The target is molybdenum cofactor biosynthesis protein MoaE, from Actinomycetes.

Target sequence: MSEGAKPAQDERDPHLGGVEERVRHASVSGEPIAVAEMVRLVEDRRCGALVTFDGLVRDHDEGRGVERLAYEAHPSAGDVMREVVRTIGERYPDVLVAASHRHGALEVGDSALVAAVAAPHRARAFEACADLVDEVKARVPIWKDQYFSDGSHEWVAAIG

Starting minibinder sequence: SGRRTSKFYVIDGQIVRVVIEEDRVAVDVMKSAAEAFSDAGLDAASERLLAELGLDVTPVKKKVAKKEVRLHFRRNVSSRNQ

Co-folded model of the target and the binder:
């Protein structure tokens, strides 16, 4: 472990390591994802707060029934996801972070995007989790195709 | 029949998705990537790409959402009937 060559100014909160250690997971997966897996990856006795996001496929959108849904990911989406999560880890040096986005065909009730953030205190955990989800949706090149029961369809960027 | 296809391209260093249907085409760009273009620059680059793909189109609208920019085009009658 690195030793304390540069002393911390606030020794009341534990040091959680460098960004490489604090980013516990970042992926775009063709296999089912679960928020519980992200939770396990960021659980740490140094952190008294853990905040999650579970972006689920709903049975309707904009008042219309959703028949099926797919996420189409550019081949670089995994690399971009890793960079986005790393950016969050750099922006919030006091959090542990994990996130995963699903691609391919999904059914109602499946998780499309899962994230977990652990921190010593709850305010930072909430802040970082919200920022993480927003950044993923804004930057990861993945598109949602929804097929409605009325026979229409639409393309949108990932929606939580 | 009413098939939908999509493919990815790179224009000016940015990833775009082109979605092609019988009578319409869309060019999808993530909001962050769209910020690398001027408004007119994205329109022009997208039209150039579609022309290079052999698609004869007329612009319909640009939808700017929180997560993406989508350019909508109508396929001109001759291209839809071929």
């Amino acid at each position: 472990m690195s030793e304390g060559a540069k002393p911390a100014q606030d020794e009341r909160d534990p040091h959680l390591g460098g960004v490489e250690e604090r980013v516990r997971h970042a992926s775009v997966s063709g296999e089912p994802i679960a928020v519980a897996e992200m939770v396990r990856l960021v659980e740490d006795r140094r952190c008294g707060a853990l905040v999650t996001f579970d972006g689920l496929v709903r049975d309707h959108d904009e008042g219309r029934g959703v028949e099926r849904l797919a996420y189409e990911a550019h081949p670089s989406a995994g690399d971009v996801m890793r960079e986005v999560v790393r950016t969050i880890g750099e922006r919030y040096p006091d959090v542990l972070v994990a996130a995963s986005h699903r691609h391919g065909a999904l059914e109602v009730g499946d998780s499309a995007l899962v994230a977990a953030v652990a921190a010593p205190h709850r305010a930072r955990a909430f802040e970082a989790c919200a920022d993480l989800v927003d950044e993923v949706k804004a930057r990861v090149p993945i598109w949602k195709d929804q097929y409605f029961s009325d026979g229409s369809h639409e393309w949108v960027a990932a929606i939580g | 029949s009413g098939r939908r296809t999509s493919k990815f391209y790179v224009i000016d260093g940015q990833i775009v998705r082109v979605v092609i249907e019988e009578d319409r085409v869309a060019v999808d760009v993530m909001k962050s990537a769209a910020e690398a273009f001027s408004d007119a620059g994205l329109d022009a680059a997208s039209e150039r790409l579609l022309a290079e793909l052999g698609l004869d189109v007329t612009p319909v609208k640009k939808k700017v959402a929180k997560k993406e920019v989508r350019l909508h085009f109508r396929r001109n009658v001759s291209s839809r009937n071929q």

Every structure and outcome we discuss is a computer prediction, not a laboratory measurement.

## Design 1: S6Y and F8I

We begin with S6Y and F8I, in the binder's first strand. Ser6 hydrogen-bonds to target Glu72, while Phe8 lies against target Glu72, Ala73, His74, Pro75 and Trp143.

The design ranks far worse than the start, and we set it aside. It has no reliable placement on the target. Tyrosine may crowd a small polar site, or isoleucine may cover less surface than the ring, but we cannot separate the effects.

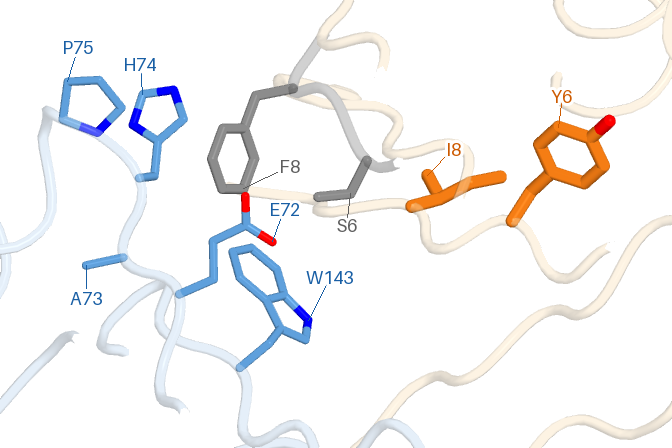
S6Y and F8I are laid onto the earlier pose, with old side chains gray, new ones orange, and target Glu72, His74, Pro75 and Trp143 blue. Here and below, any dashes link polar atoms that lie close in one sampled model; the text goes by what most predictions agree on, which may be fewer bonds.

## Design 2: F8N

Now take F8N alone, replacing the binder ring that spans target Glu72 through Pro75 and reaches Trp143.

Predicted affinity falls steeply, so Phe8 stays. Again the binder's position is uncertain. A small polar amide probably cannot stand in for a broad, flat hydrophobic face.

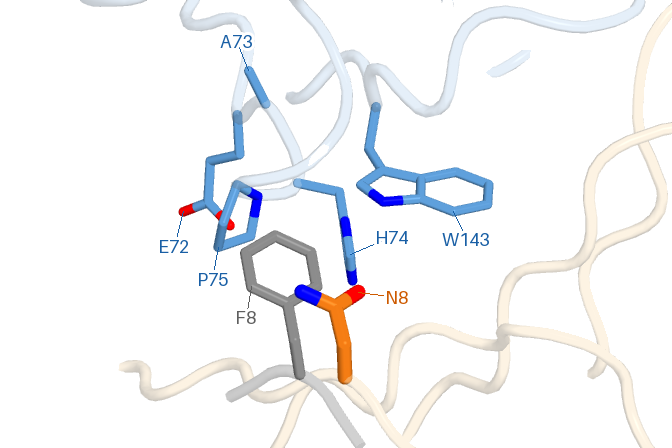
F8N is shown with target Glu72, Ala73, His74, Pro75 and Trp143.

## Design 3: V19P and E21F

In the binder's second strand come V19P and E21F. Both original residues touch target Trp155, and Glu21 also hydrogen-bonds to target His153.

This is a much poorer predicted binder than the start, and neither substitution is kept. No dependable arrangement emerges. Proline lacks a backbone amide hydrogen and may disrupt strand pairing at this spot, although replacing the glutamate could also contribute.

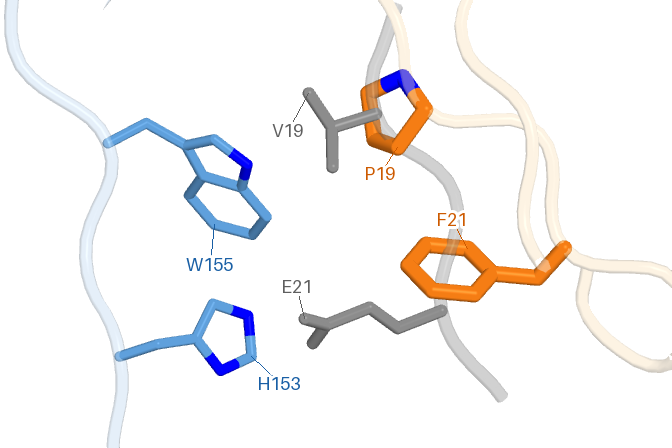
V19P and E21F are superimposed on the earlier pose beside target His153 and Trp155.

## Design 4: D28Y

D28Y takes us to the binder's third strand, where Asp28 rests against target Trp143.

The modelled interaction gets weaker, leaving the start as the best design so far. Tyrosine may be too bulky here, but the predicted complex is too uncertain to show what it touches.

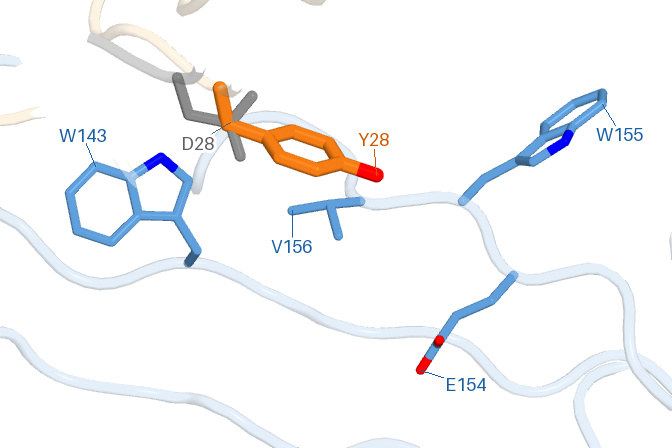
D28Y appears with target Trp143, Glu154, Trp155 and Val156.

## Design 5: K67N

Next is K67N, in a binder loop where Lys67 sits against target Lys137.

Predicted affinity rises, and this becomes the best design so far. Asn67 still touches target Lys137, so a plausible reason is relief of repulsion between neighboring positive charges. Elsewhere, binder Met30 gains contact with target Val140, binder Arg4 and Glu21 let go of target His153, and binder Glu68 loses its hydrogen bond to the backbone of target Ala157. Those lost contacts appear dispensable.

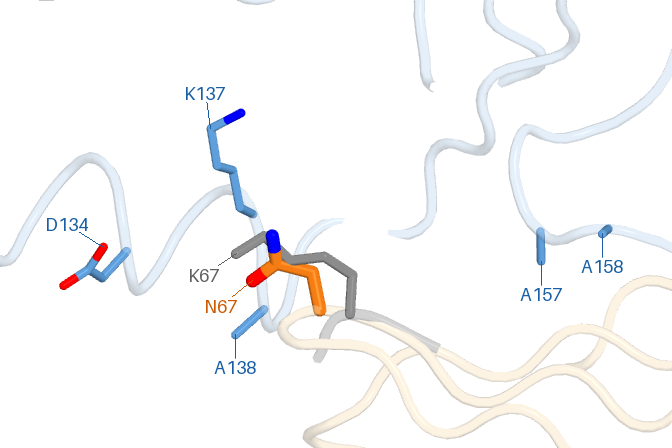
K67N is shown among target Asp134, Lys137, Ala138, Ala157 and Ala158.

## Design 6: I15P

With Asn67 in place, I15P changes the binder's second strand, where Ile15 currently leans on target His74.

The design ranks far better, and we carry Pro15 forward. It nestles against target His74 and Pro141. Meanwhile, binder Tyr9 gains a backbone hydrogen bond to target His74, and binder Asn67 reaches target Ala138. Proline often disturbs strands, but here its compact, rigid ring may let the neighboring strand settle closer to the target.

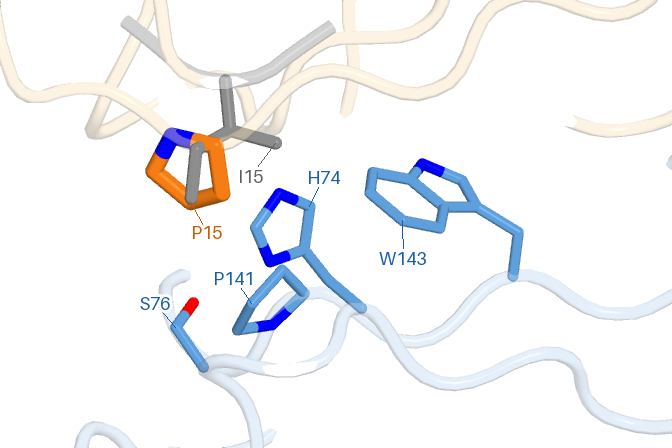
I15P is drawn with target His74, Ser76, Pro141 and Trp143.

## Design 7: V10E

What about V10E? Val10, in the binder's first strand, only grazes target His74.

The ranking is essentially unchanged, so the substitution is not adopted. Glutamate makes the same glancing contact, which suggests that neither side chain engages the target enough to matter.

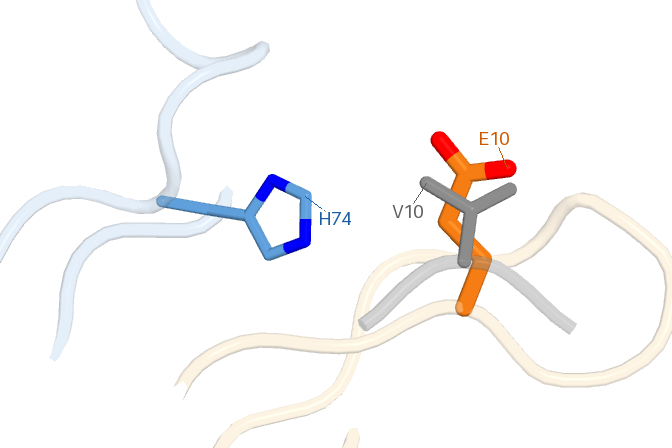
V10E appears beside target His74.

## Design 8: R17K

R17K exchanges one positive residue for another in the binder's second strand. Arg17 forms salt bridges with target Glu72 and Asp145 and lies against target Trp143.

The predicted effect is strongly negative, and arginine stays. Lysine retains the contacts with Glu72 and Trp143 but loses Asp145. Charge alone seems insufficient: arginine's longer reach and flat, branched tip probably fit this combination of acids and an aromatic ring more closely.

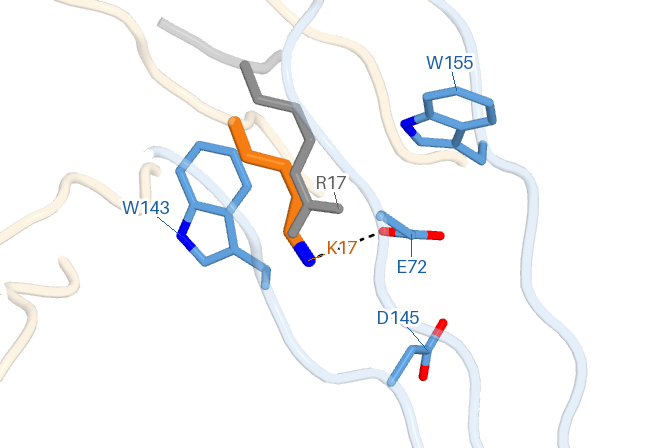
R17K is shown with target Glu72, Trp143, Asp145 and Trp155.

## Design 9: V10F and S32G

Here V10F comes with S32G. Binder Val10 scarcely reaches target His74, while Ser32, in the binder's first helix, hydrogen-bonds to the backbone of target Ala138.

The modelled interaction gets stronger, and both substitutions join the best design so far. Phe10 lies against target His74 and Ser76. The backbones of binder Gly32 and Lys31 hydrogen-bond to that of target Ala138, and binder Glu35 gains a salt bridge with target Arg139. The ring may fill unused space while glycine lets the helix approach, but we cannot credit either alone.

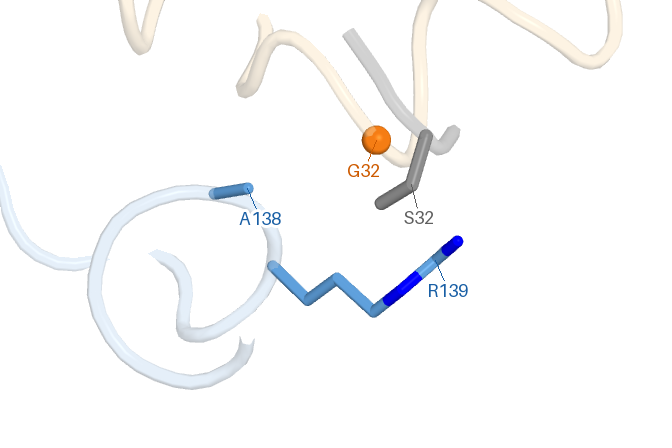
S32G is drawn beside target Ala138 and Arg139.

## Design 10: R17M

R17M puts a flexible, uncharged side chain in place of binder Arg17, which bridges target Glu72 and Asp145 and touches Trp143.

Predicted affinity falls, so we keep arginine. The binder shifts and the salt bridges disappear. Met17 contacts target Trp143 and Trp155, binder Val19 also meets Trp155, and binder Asp28 hydrogen-bonds to Trp143. These contacts may partly compensate, which could explain why the penalty is milder than with lysine.

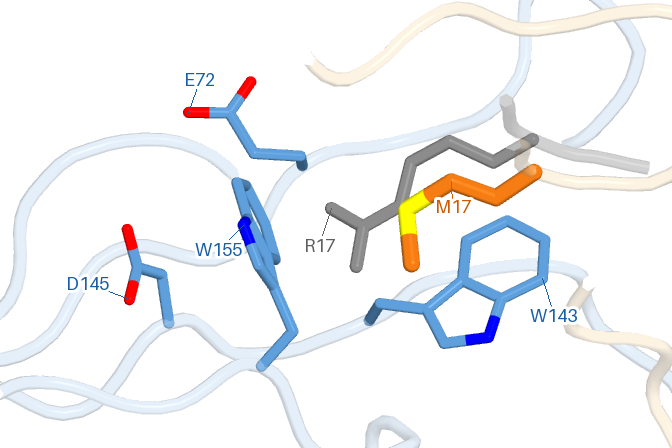
R17M appears among target Glu72, Trp143, Asp145 and Trp155.

## Design 11: Y9H

Back in the binder's first strand, Y9H replaces a tyrosine whose backbone hydrogen-bonds to target His74.

The predicted effect is roughly neutral, and Tyr9 remains. Although the binder changes position, histidine preserves the hydrogen bond. Because that bond uses the main chain, the side chain probably matters little.

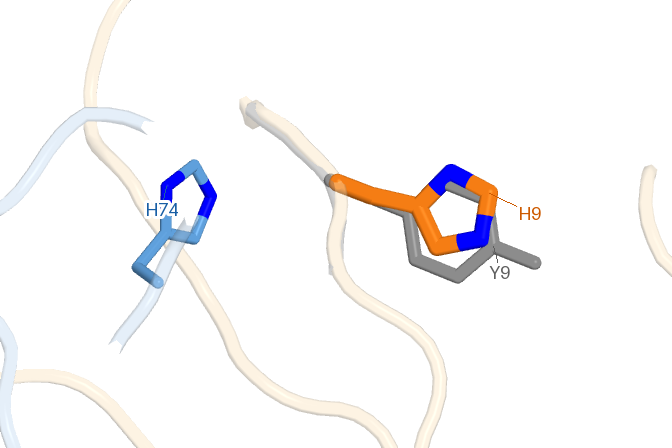
Y9H is shown next to target His74.

## Design 12: R17Y

R17Y brings an aromatic ring to the site where binder Arg17 pairs with target Glu72 and Asp145 and rests on Trp143.

We get a poorer predicted binder, and the substitution is dropped. Tyr17 touches target Glu72, Trp143 and Trp155 but forms no salt bridge, and binder Ser6 loses its hydrogen bond to Glu72. Binder Val19 and Ala26 now meet target Trp155, and binder Arg4 meets target His153. The added packing apparently cannot fully replace arginine's polar interactions.

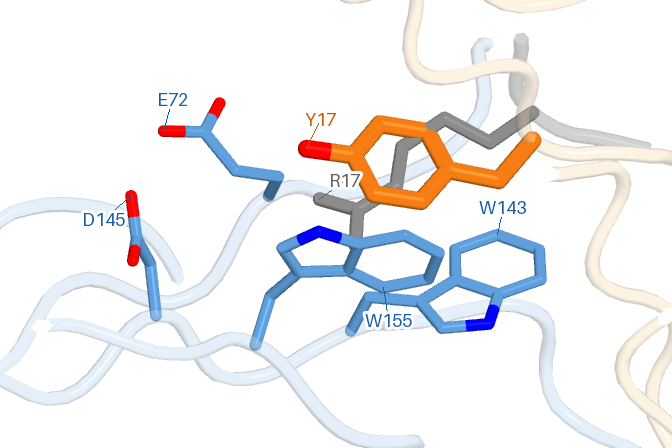
R17Y is drawn with target Glu72, Trp143, Asp145 and Trp155.

## Design 13: P15I and K31A

Now consider P15I with K31A. Binder Pro15 sits against target His74 and Pro141, and Lys31, in the binder's first helix, shares a backbone hydrogen bond with target Ala138.

The modelled interaction gets much weaker, and neither substitution is kept. Ile15 touches the same target residues, but the binder shifts and Ala31 only brushes Ala138. Binder Tyr9 loses its hydrogen bond to target His74, and binder Phe10 leaves target His74 and Ser76, although binder Lys63 gains a salt bridge with target Glu62. This fits the idea that proline helps seat the first strand, though K31A may share responsibility.

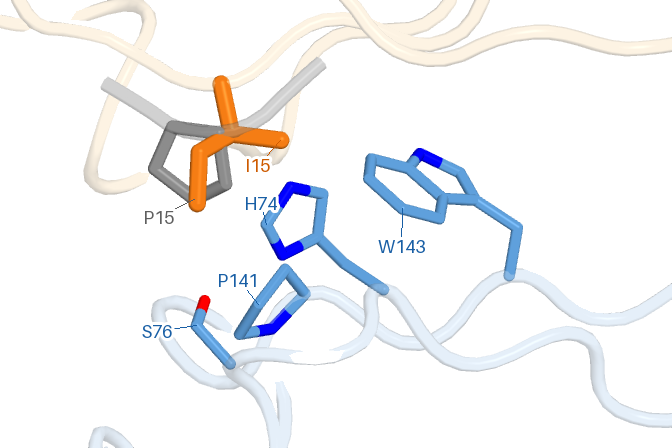
P15I appears with target His74, Ser76, Pro141 and Trp143.

## Design 14: M30S

M30S shortens a side chain in the binder's third strand. Met30 stretches across target Ala138, Arg139, Val140, Pro141 and Trp143.

Predicted affinity holds about level, and the best design so far keeps methionine. Serine touches only target Arg139. The contacts do not explain why losing so much packing costs so little.

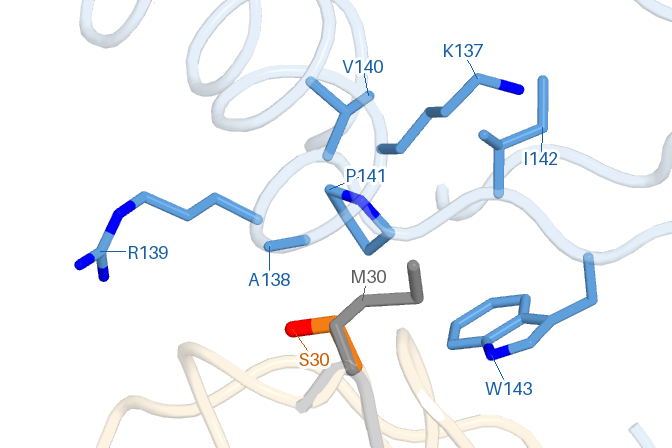
M30S is shown along the target stretch from Lys137 to Trp143.

## Design 15: V77A

V77A trims a binder loop residue that has no consistent contact with the target.

The design ranks about the same, so Val77 stays. Alanine likewise finds no lasting partner, which probably accounts for the result. A hydrogen bond appears between binder Glu68 and target Trp143, without evident benefit.

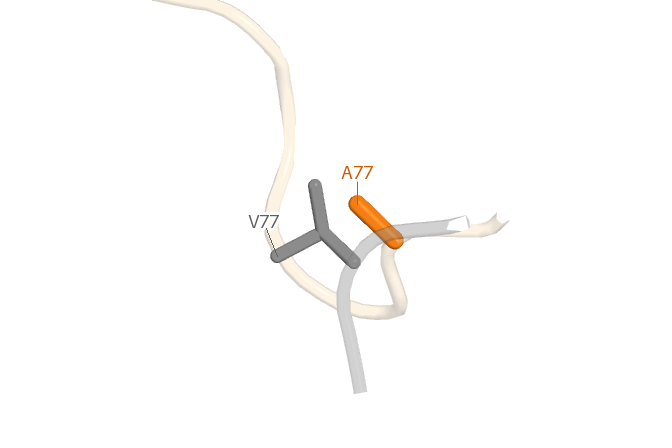
V77A is shown with no target residue near enough to draw.

## Design 16: F8W and P15L

F8W and P15L enlarge two binder side chains. Phe8 contacts target Ala73, His74, Pro75 and Trp143, while Pro15 meets target His74 and Pro141.

Predicted affinity falls sharply, and both substitutions are discarded. The binder cannot be placed with confidence. Extra bulk around target His74, or the loss of proline's rigidity, may spoil the fit, but neither substitution is tested alone.

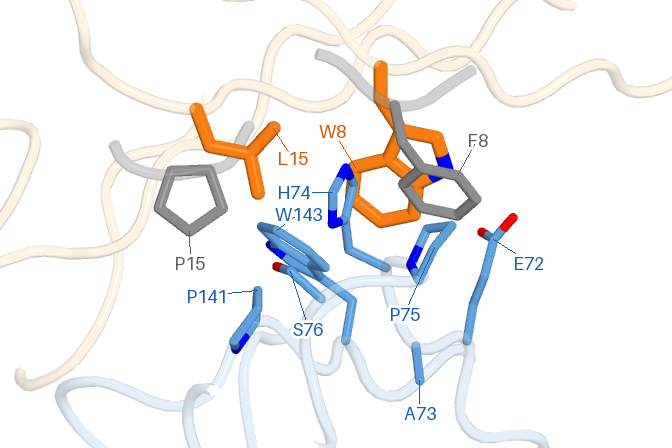
F8W and P15L are drawn with target Glu72 through Ser76, Pro141 and Trp143.

## What the predictions favor

The best design overall carries K67N, I15P, V10F and S32G. It ranks far better than the start, and its interface is predicted with confidence.

Final sequence: SGRRTSKFYFIDGQPVRVVIEEDRVAVDVMKGAAEAFSDAGLDAASERLLAELGLDVTPVKKKVAKNEVRLHFRRNVSSRNQ

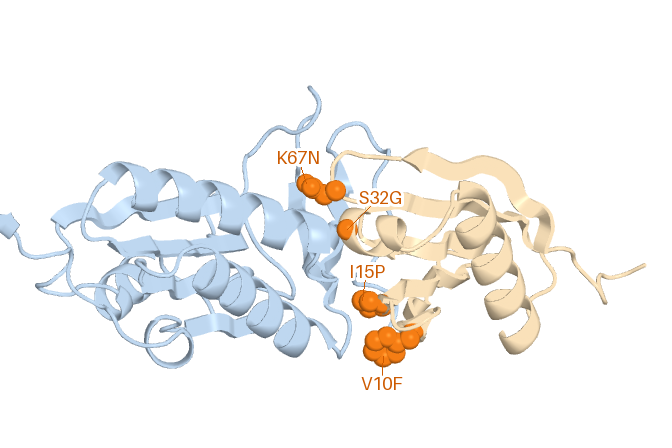
The whole final complex shows the target in pale blue and the binder in pale orange, with side chains that differ from the start as orange spheres.

So what does MoaE want from a binder? Around target His74, Pro141 and Trp143, the predictions favor a close fit, with phenylalanine at binder position 8 and compact proline at 15. At binder position 17 they favor arginine, which spans target Glu72 and Asp145, while binder Ser6 adds a hydrogen bond to Glu72. Beside target Lys137, neutral asparagine is preferred to lysine at binder position 67. An aromatic ring at binder position 10 and glycine at 32 are favored as a pair. Binder positions 9, 30 and 77 tolerate the substitutions tried.

The predictions argue against a small polar residue at binder position 8, against lysine, methionine or tyrosine at 17, and against tyrosine at 28. They also disfavor the pairs S6Y with F8I, V19P with E21F, P15I with K31A, and F8W with P15L, although we cannot say how much each member contributes.